Biochemist: The target is translation initiation factor IF-1 from Campylobacter jejuni.

Target sequence: MAKDDVIEIDGTVLEALPNANFKVELDNKHVILCHIAGKMRMHYIRIMPGDKVKVELTPYSLDKGRITFRYK

Starting minibinder: SEDEQRRKFFRMARRIIRRFHEGGRYFSEEDWRMIFDLFRQVAEEPLSRSILLDMMFLMDYFLILSKKQDLEKYERLMEYYRRVKRKAEALQ

Co-folded model of the target and the binder:
């Protein structure tokens, strides 16, 4: 997938869900379902409610995102 | 095609968002021009309901950021946004 086909929007984690999924309120106030990126999982990064995260979106599924970074 | 239209607007939005993040989370005059061009084109071009709704999702982000930085520009962007919303509603 080309990098030109993704948008990165910040958000706040609202809720942890099963199978490393999360409800995230994006800075545009939309709440979407997100999953963590594979490399974050490989590095054992834990995502908790209240965490600030960077979410990757594609043009074909704006209601599902991929968490690629956790801000401190 | 519909796919090409979707990619065009997505890339326009992406470019502005990248500049915002890399430029210290602030819109320059060039960024404002790009934002207004995006809003105007979405409001004026013949687009499917699906594309209009997706663009409203992204436009919501720009509106929130704009309100924090320049209320006058925010109000002008809202005028375009209302047109987009009416178009999407008419296509139901």
């Amino acid at each position: 997938m080309a990098k030109d086909d993704v948008i990165e929007i910040d958000g706040t984690v609202l809720e942890a869900l099963p199978n490393a999924n999360f409800k995230v309120e994006l800075d545009n106030k939309h709440v979407i379902l997100c999953h963590i990126a594979g490399k974050m999982r490989m590095h054992y990064i834990r995502i908790m409610p209240g965490d600030k995260v960077k979410v990757e979106l594609t043009p074909y599924s704006l209601d599902k995102g991929r968490i690629t970074f956790r801000y401190k | 095609s519909e796919d090409e239209q979707r990619r065009k607007f997505f890339r326009m939005a992406r470019r502005i968002i990248r500049r915002f993040h890399e430029g210290g989370r602030y819109f320059s005059e060039e960024d404002w021009r790009m934002i207004f061009d995006l809003f105007r084109q979405v409001a004026e071009e013949p687009l499917s309901r699906s594309i209009l709704l997706d663009m409203m999702f992204l436009m919501d982000y720009f509106l929130i950021l704009s309100k924090k930085q320049d209320l006058e520009k925010y109000e002008r962007l809202m005028e375009y946004y209302r047109r987009v919303k009416r178009k999407a509603e008419a296509l139901q």

All structures and binding effects here are computed predictions, not measurements.

How does the binder edit F57I affect the thermodynamic favourability of binding?

Structural biologist: It is predicted to go down. F57, on helix 3, lies against target L26, H30, I32, L57 and L62. Isoleucine keeps the backbone hydrogen bond to target N28 but loses L26, I32 and L57, suggesting that it cannot span this largely hydrophobic patch. The starting design remains the parent.

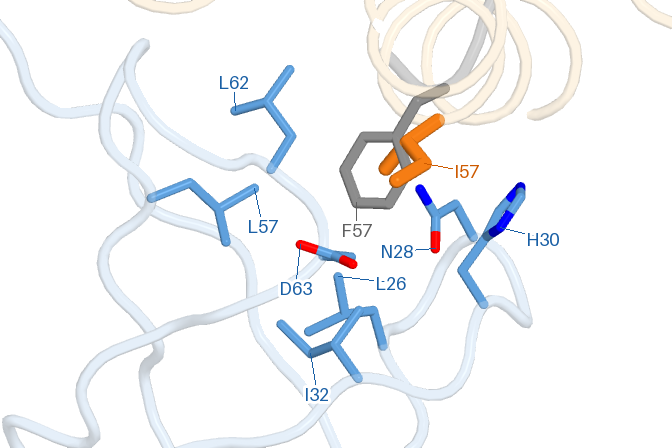
F57I near target L26, H30, I32, L57 and L62, with the old side chain gray, the new one orange and target residues blue. In every panel, a dashed line is a polar contact in that particular model; the discussion ignores those that don't recur across predictions.

Biochemist: Does F57S help, hurt or make no difference?

Structural biologist: It hurts predicted binding badly. The mutant cannot be placed reliably on the target, so its contacts are unknown. A small, polar serine probably leaves bare the target leucines and isoleucine that the ring covers.

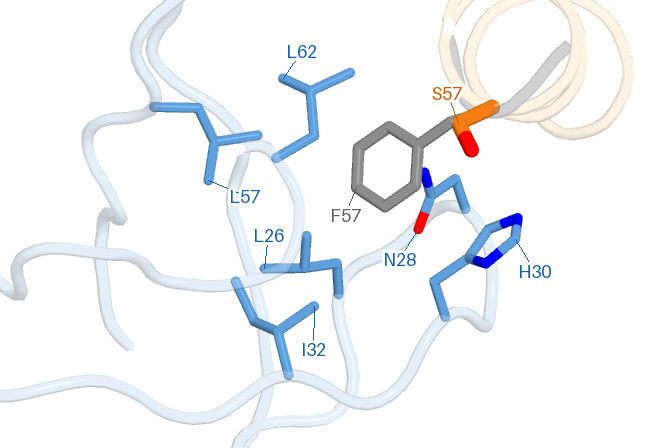
F57S laid onto the parent's pose, with target L26, H30, I32, L57 and L62.

Biochemist: Which binds more strongly, the R14D mutant or the parent?

Structural biologist: The parent, by a wide predicted margin. R14, on helix 1, rests against target D4, V6 and I7 and hydrogen-bonds to the V6 backbone. Aspartate yields no dependable binding geometry. It cannot donate that bond, and its negative charge may be repelled by target D4.

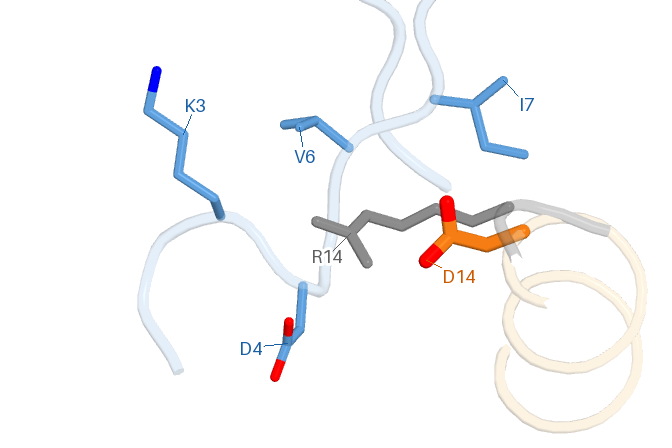
R14D beside target K3, D4, V6 and I7.

Biochemist: What does R14K do to the favourability of binding?

Structural biologist: It is essentially unaffected in the prediction, so the parent stays. Lysine still touches target V6 and I7, and hydrogen-bonds to the backbone of D4 instead of V6. Another long, positive side chain seems an adequate substitute.

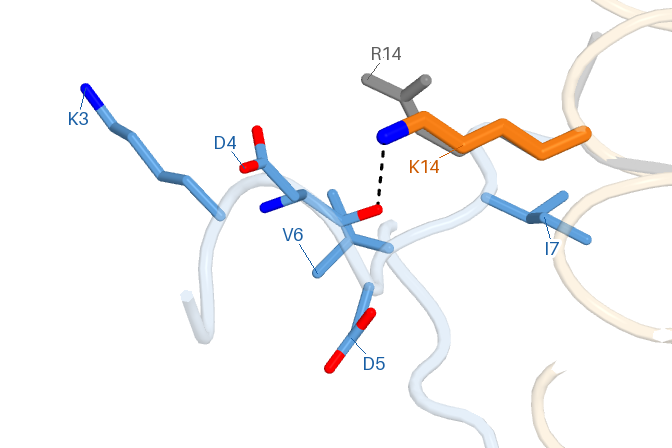
R14K with target D4, D5, V6 and I7.

Biochemist: How would you rate D60L?

Structural biologist: It is predicted to hurt severely. D60, on helix 3, sits against target H30 and hydrogen-bonds to it. Leucine's side chain cannot make that bond, which may be why the mutant has no convincing modelled complex.

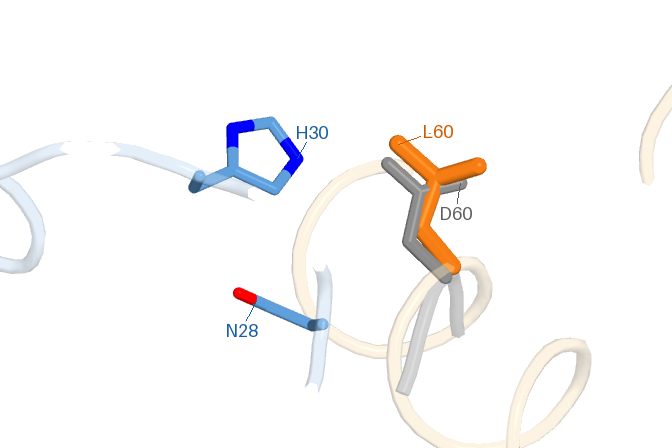
D60L superimposed on the parent's pose, next to target N28 and H30.

Biochemist: How does R11K rank against the parent?

Structural biologist: Their predicted binding looks equivalent, and arginine stays. R11, on helix 1, forms a salt bridge with target D5, whereas lysine makes no lasting contact with the target. That bridge appears dispensable, perhaps because binder R7 also pairs with D5.

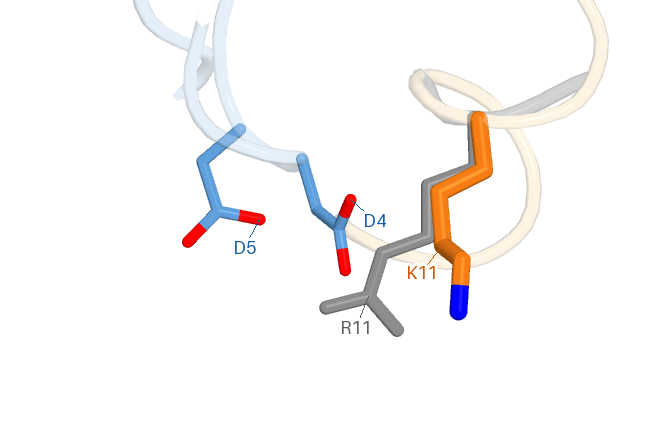
R11K near target D4 and D5.

Biochemist: Does binding become more or less favourable with I64M?

Structural biologist: It is predicted to stay about the same, so the edit is not kept. I64, on helix 3, leans on target N28 and K29, while methionine only grazes target D27. The isoleucine's packing seems to contribute little.

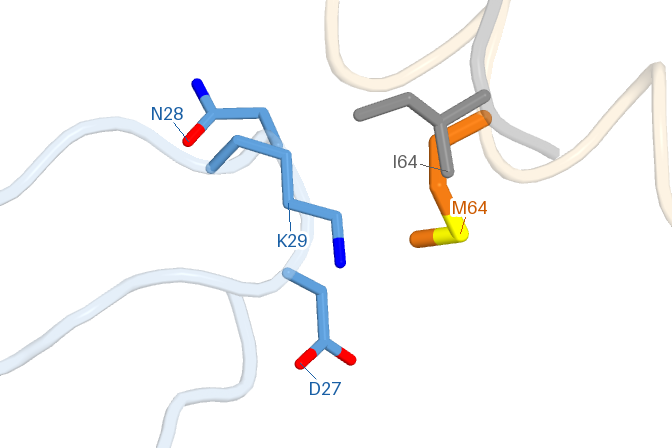
I64M alongside target D27, N28 and K29.

Biochemist: Is F10N helpful, harmful or neutral?

Structural biologist: Very harmful to predicted binding. F10, on helix 1, nestles among target D5, V6, I7, T58 and P59. With asparagine, no trustworthy arrangement of the complex emerges. A short polar amide presumably cannot replace the ring's broad nonpolar surface.

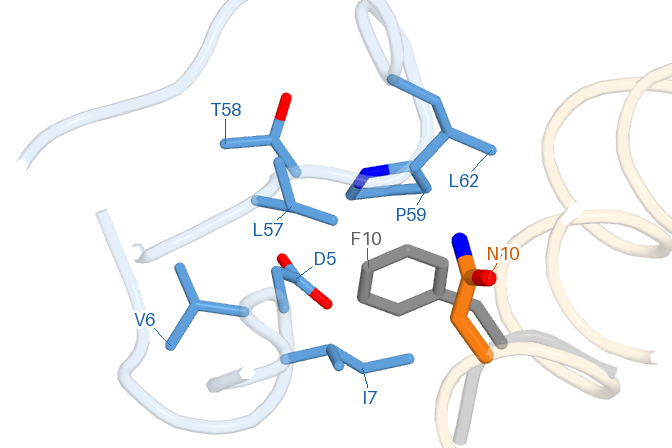
F10N overlaid on the parent's pose, among target D5, V6, I7, T58 and P59.

Biochemist: Between D54Y and the parent, which holds the target more tightly?

Structural biologist: Neither; they are predicted to be about equal, and the parent stands. D54, on helix 3, touches target L62. Tyrosine keeps that contact, reaches target P59 and hydrogen-bonds to its backbone. The contacts don't explain why these additions bring no gain.

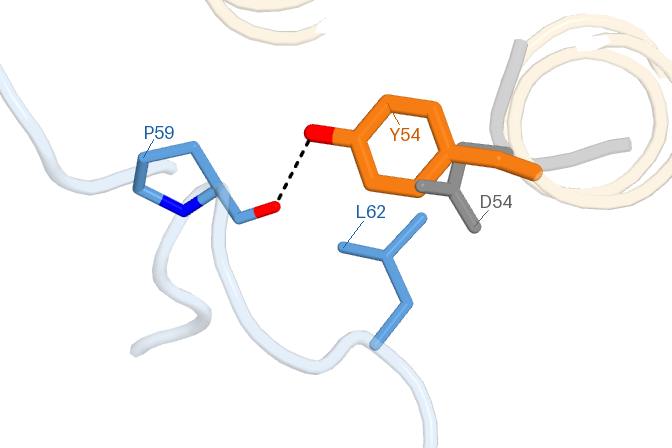
D54Y with target P59 and L62.

Biochemist: How does the favourability of binding respond to F10W?

Structural biologist: It goes up in the prediction, and this mutant becomes the parent. Compared with phenylalanine, tryptophan gives up target V6 but reaches L57 and L62, and adds a hydrogen bond to the target's D5 backbone. The indole probably suits this site by combining a larger hydrophobic face with an NH donor.

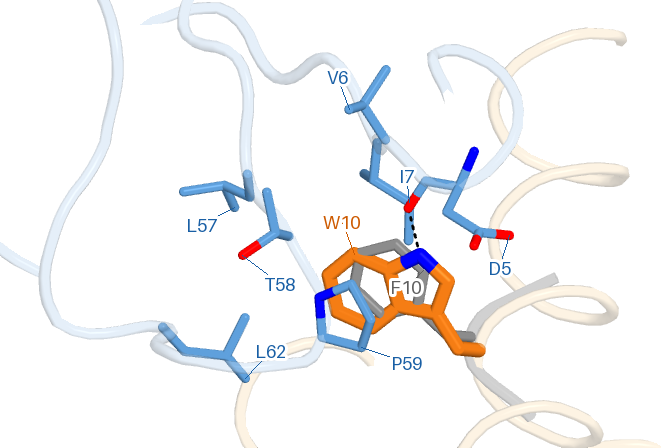
F10W amid target D5, V6, I7, L57, T58, P59 and L62.

Biochemist: On that parent, does R14V help or hurt?

Structural biologist: It hurts modelled binding. Here arginine lies along target D4 through I7 and hydrogen-bonds to the D4 and V6 backbones; valine retains only the I7 contact. Binder R18 picks up a salt bridge with target D4 and a hydrogen bond to the K3 backbone, but apparently cannot make up the loss.

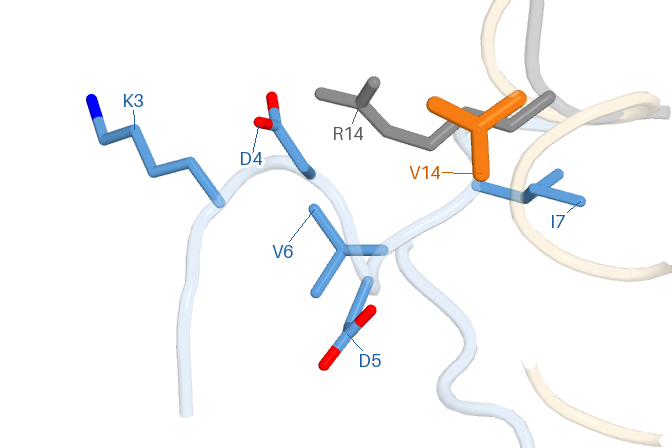
R14V beside target K3, D4, D5, V6 and I7.

Biochemist: Which is the stronger binder, L65Q or the parent?

Structural biologist: The mutant is predicted to be stronger, so Q65 joins W10 in the parent. L65, on helix 3, has no persistent target contact, and glutamine merely brushes target D27. Binder F57 also gains packing against target N28. A polar residue may suit this edge of the interface, but such small contact changes don't establish a cause.

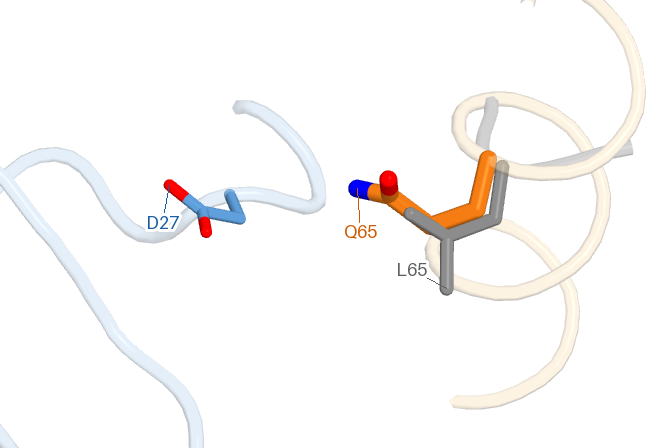
L65Q near target D27.

Biochemist: What happens to the favourability of binding with W10Y?

Structural biologist: It is predicted to fall sharply. Tyrosine hydrogen-bonds to the backbones of target L57 and T58, but loses tryptophan's bond to D5 and its packing against D5 and L57. Binder R14 also loses its bond to target V6. Ring shape and donor placement seem to matter, beyond simply being aromatic.

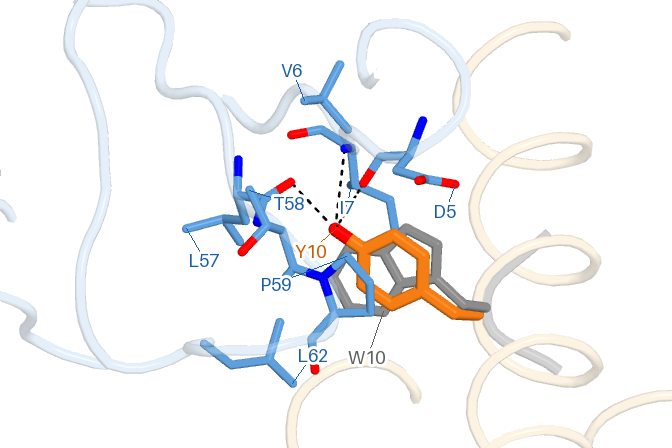
W10Y among target D5, I7, L57, T58, P59 and L62.

Biochemist: What is your rating of R14A?

Structural biologist: It hurts, according to the prediction. Like valine, alanine touches only target I7, giving up arginine's packing against D4 and D5 and its bonds to the D4 and V6 backbones. A short nonpolar side chain seems to do only part of the job.

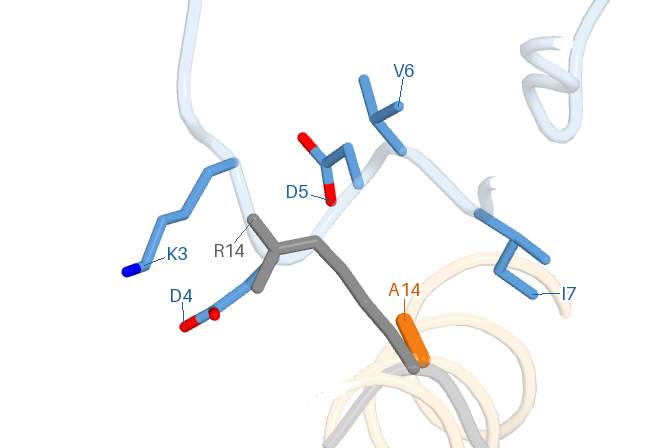
R14A with target D4, D5, V6 and I7.

Biochemist: Where does W10S rank relative to the parent?

Structural biologist: The parent is expected to bind far more strongly. Tryptophan stretches from target D5 and I7 across to P59 and L62, while the serine mutant has no well-defined placement. As with asparagine, the side chain is probably too small and polar to fill this site.

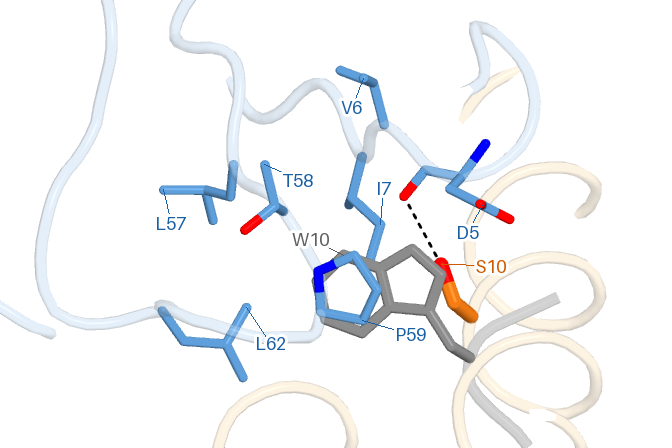
W10S near target D5, I7, L57, T58, P59 and L62.

Biochemist: Does D54M change how favourable binding is?

Structural biologist: Predicted favourability goes up, and M54 is carried into the parent. Methionine keeps aspartate's contact with target L62 and adds P59, though binder F57 loses its packing against target N28. Tyrosine reaches both P59 and L62 without benefit, so methionine's flexible, nonpolar chain may fit better. The two edits have different parents, however, which limits the comparison.

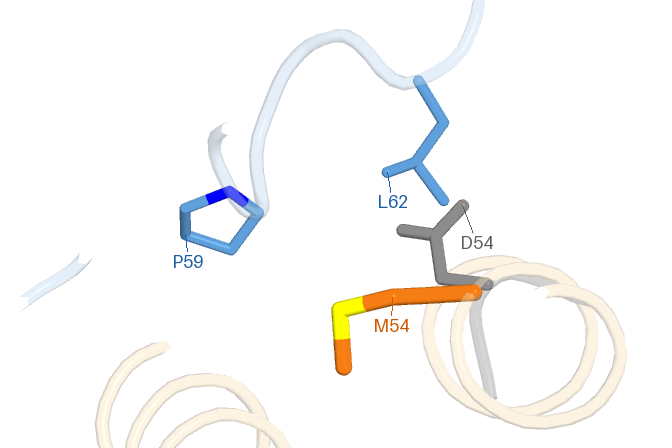
D54M beside target P59 and L62.

Biochemist: With this parent, does R14K help, hurt or come out neutral?

Structural biologist: Neutral again in the prediction, so arginine stays. Both side chains hydrogen-bond to the target's D4 backbone and touch I7, with lysine trading packing against D4 for V6. This supports the idea that reach and a positive, hydrogen-bonding tip are what count.

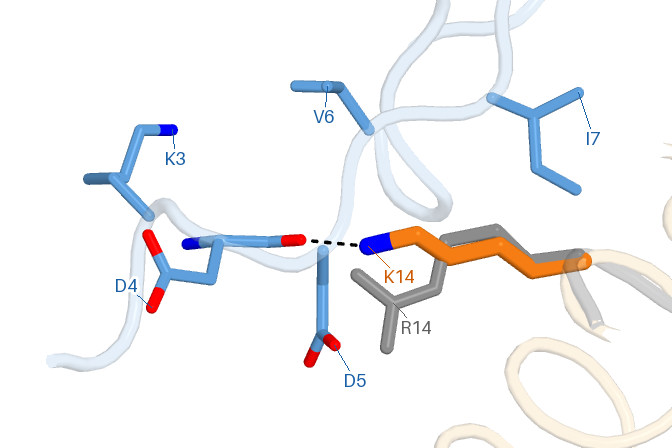
R14K alongside target K3, D4, D5, V6 and I7.

Biochemist: Which binds more strongly, F57N or the parent?

Structural biologist: The parent, and the computed gap is large. Asparagine keeps the backbone hydrogen bond to target N28, adds a side-chain bond to it, and still meets H30 and L62. It loses target L26 and L57, though, and the extra polar bond seems a poor exchange for that hydrophobic packing.

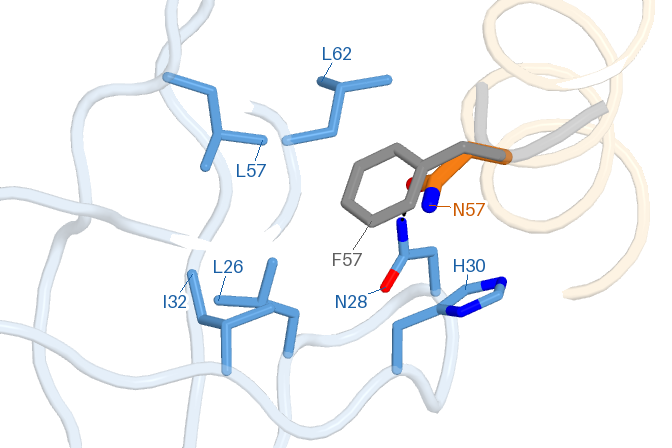
F57N among target L26, N28, H30, L57 and L62.

Biochemist: Which design comes out best overall?

Structural biologist: The one carrying F10W, D54M and L65Q, which is predicted to bind far better than the starting design and has a confidently modelled interface.

Its sequence: SEDEQRRKFWRMARRIIRRFHEGGRYFSEEDWRMIFDLFRQVAEEPLSRSILLMMMFLMDYFLIQSKKQDLEKYERLMEYYRRVKRKAEALQ

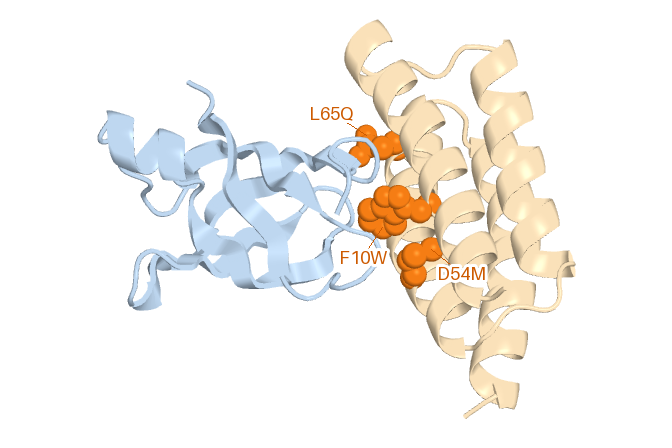
The whole final complex, with the target pale blue, the binder pale orange and the side chains changed by F10W, D54M and L65Q as orange spheres.

Biochemist: So what does this target want from a binder?

Structural biologist: The predictions favour aromatic anchors at binder positions 10 and 57. Tryptophan does best at 10, covering target I7, L57, P59 and L62 while bonding to the D5 backbone. Phenylalanine does best at 57, against target L26, H30, L57 and L62.

Around those anchors, they favour arginine or lysine at binder position 14 to reach the target backbone near D4, aspartate at 60 to bond with target H30, and methionine at 54 against target P59 and L62. Glutamine is preferred to leucine at 65, for unclear reasons. Binder positions 11 and 64 tolerate the conservative edits tried.

The binder edits to avoid, on these predictions, are small polar residues or tyrosine at 10, smaller side chains at 57, short or acidic ones at 14, and leucine at 60. At either anchor, new hydrogen bonds do not appear to repay lost packing.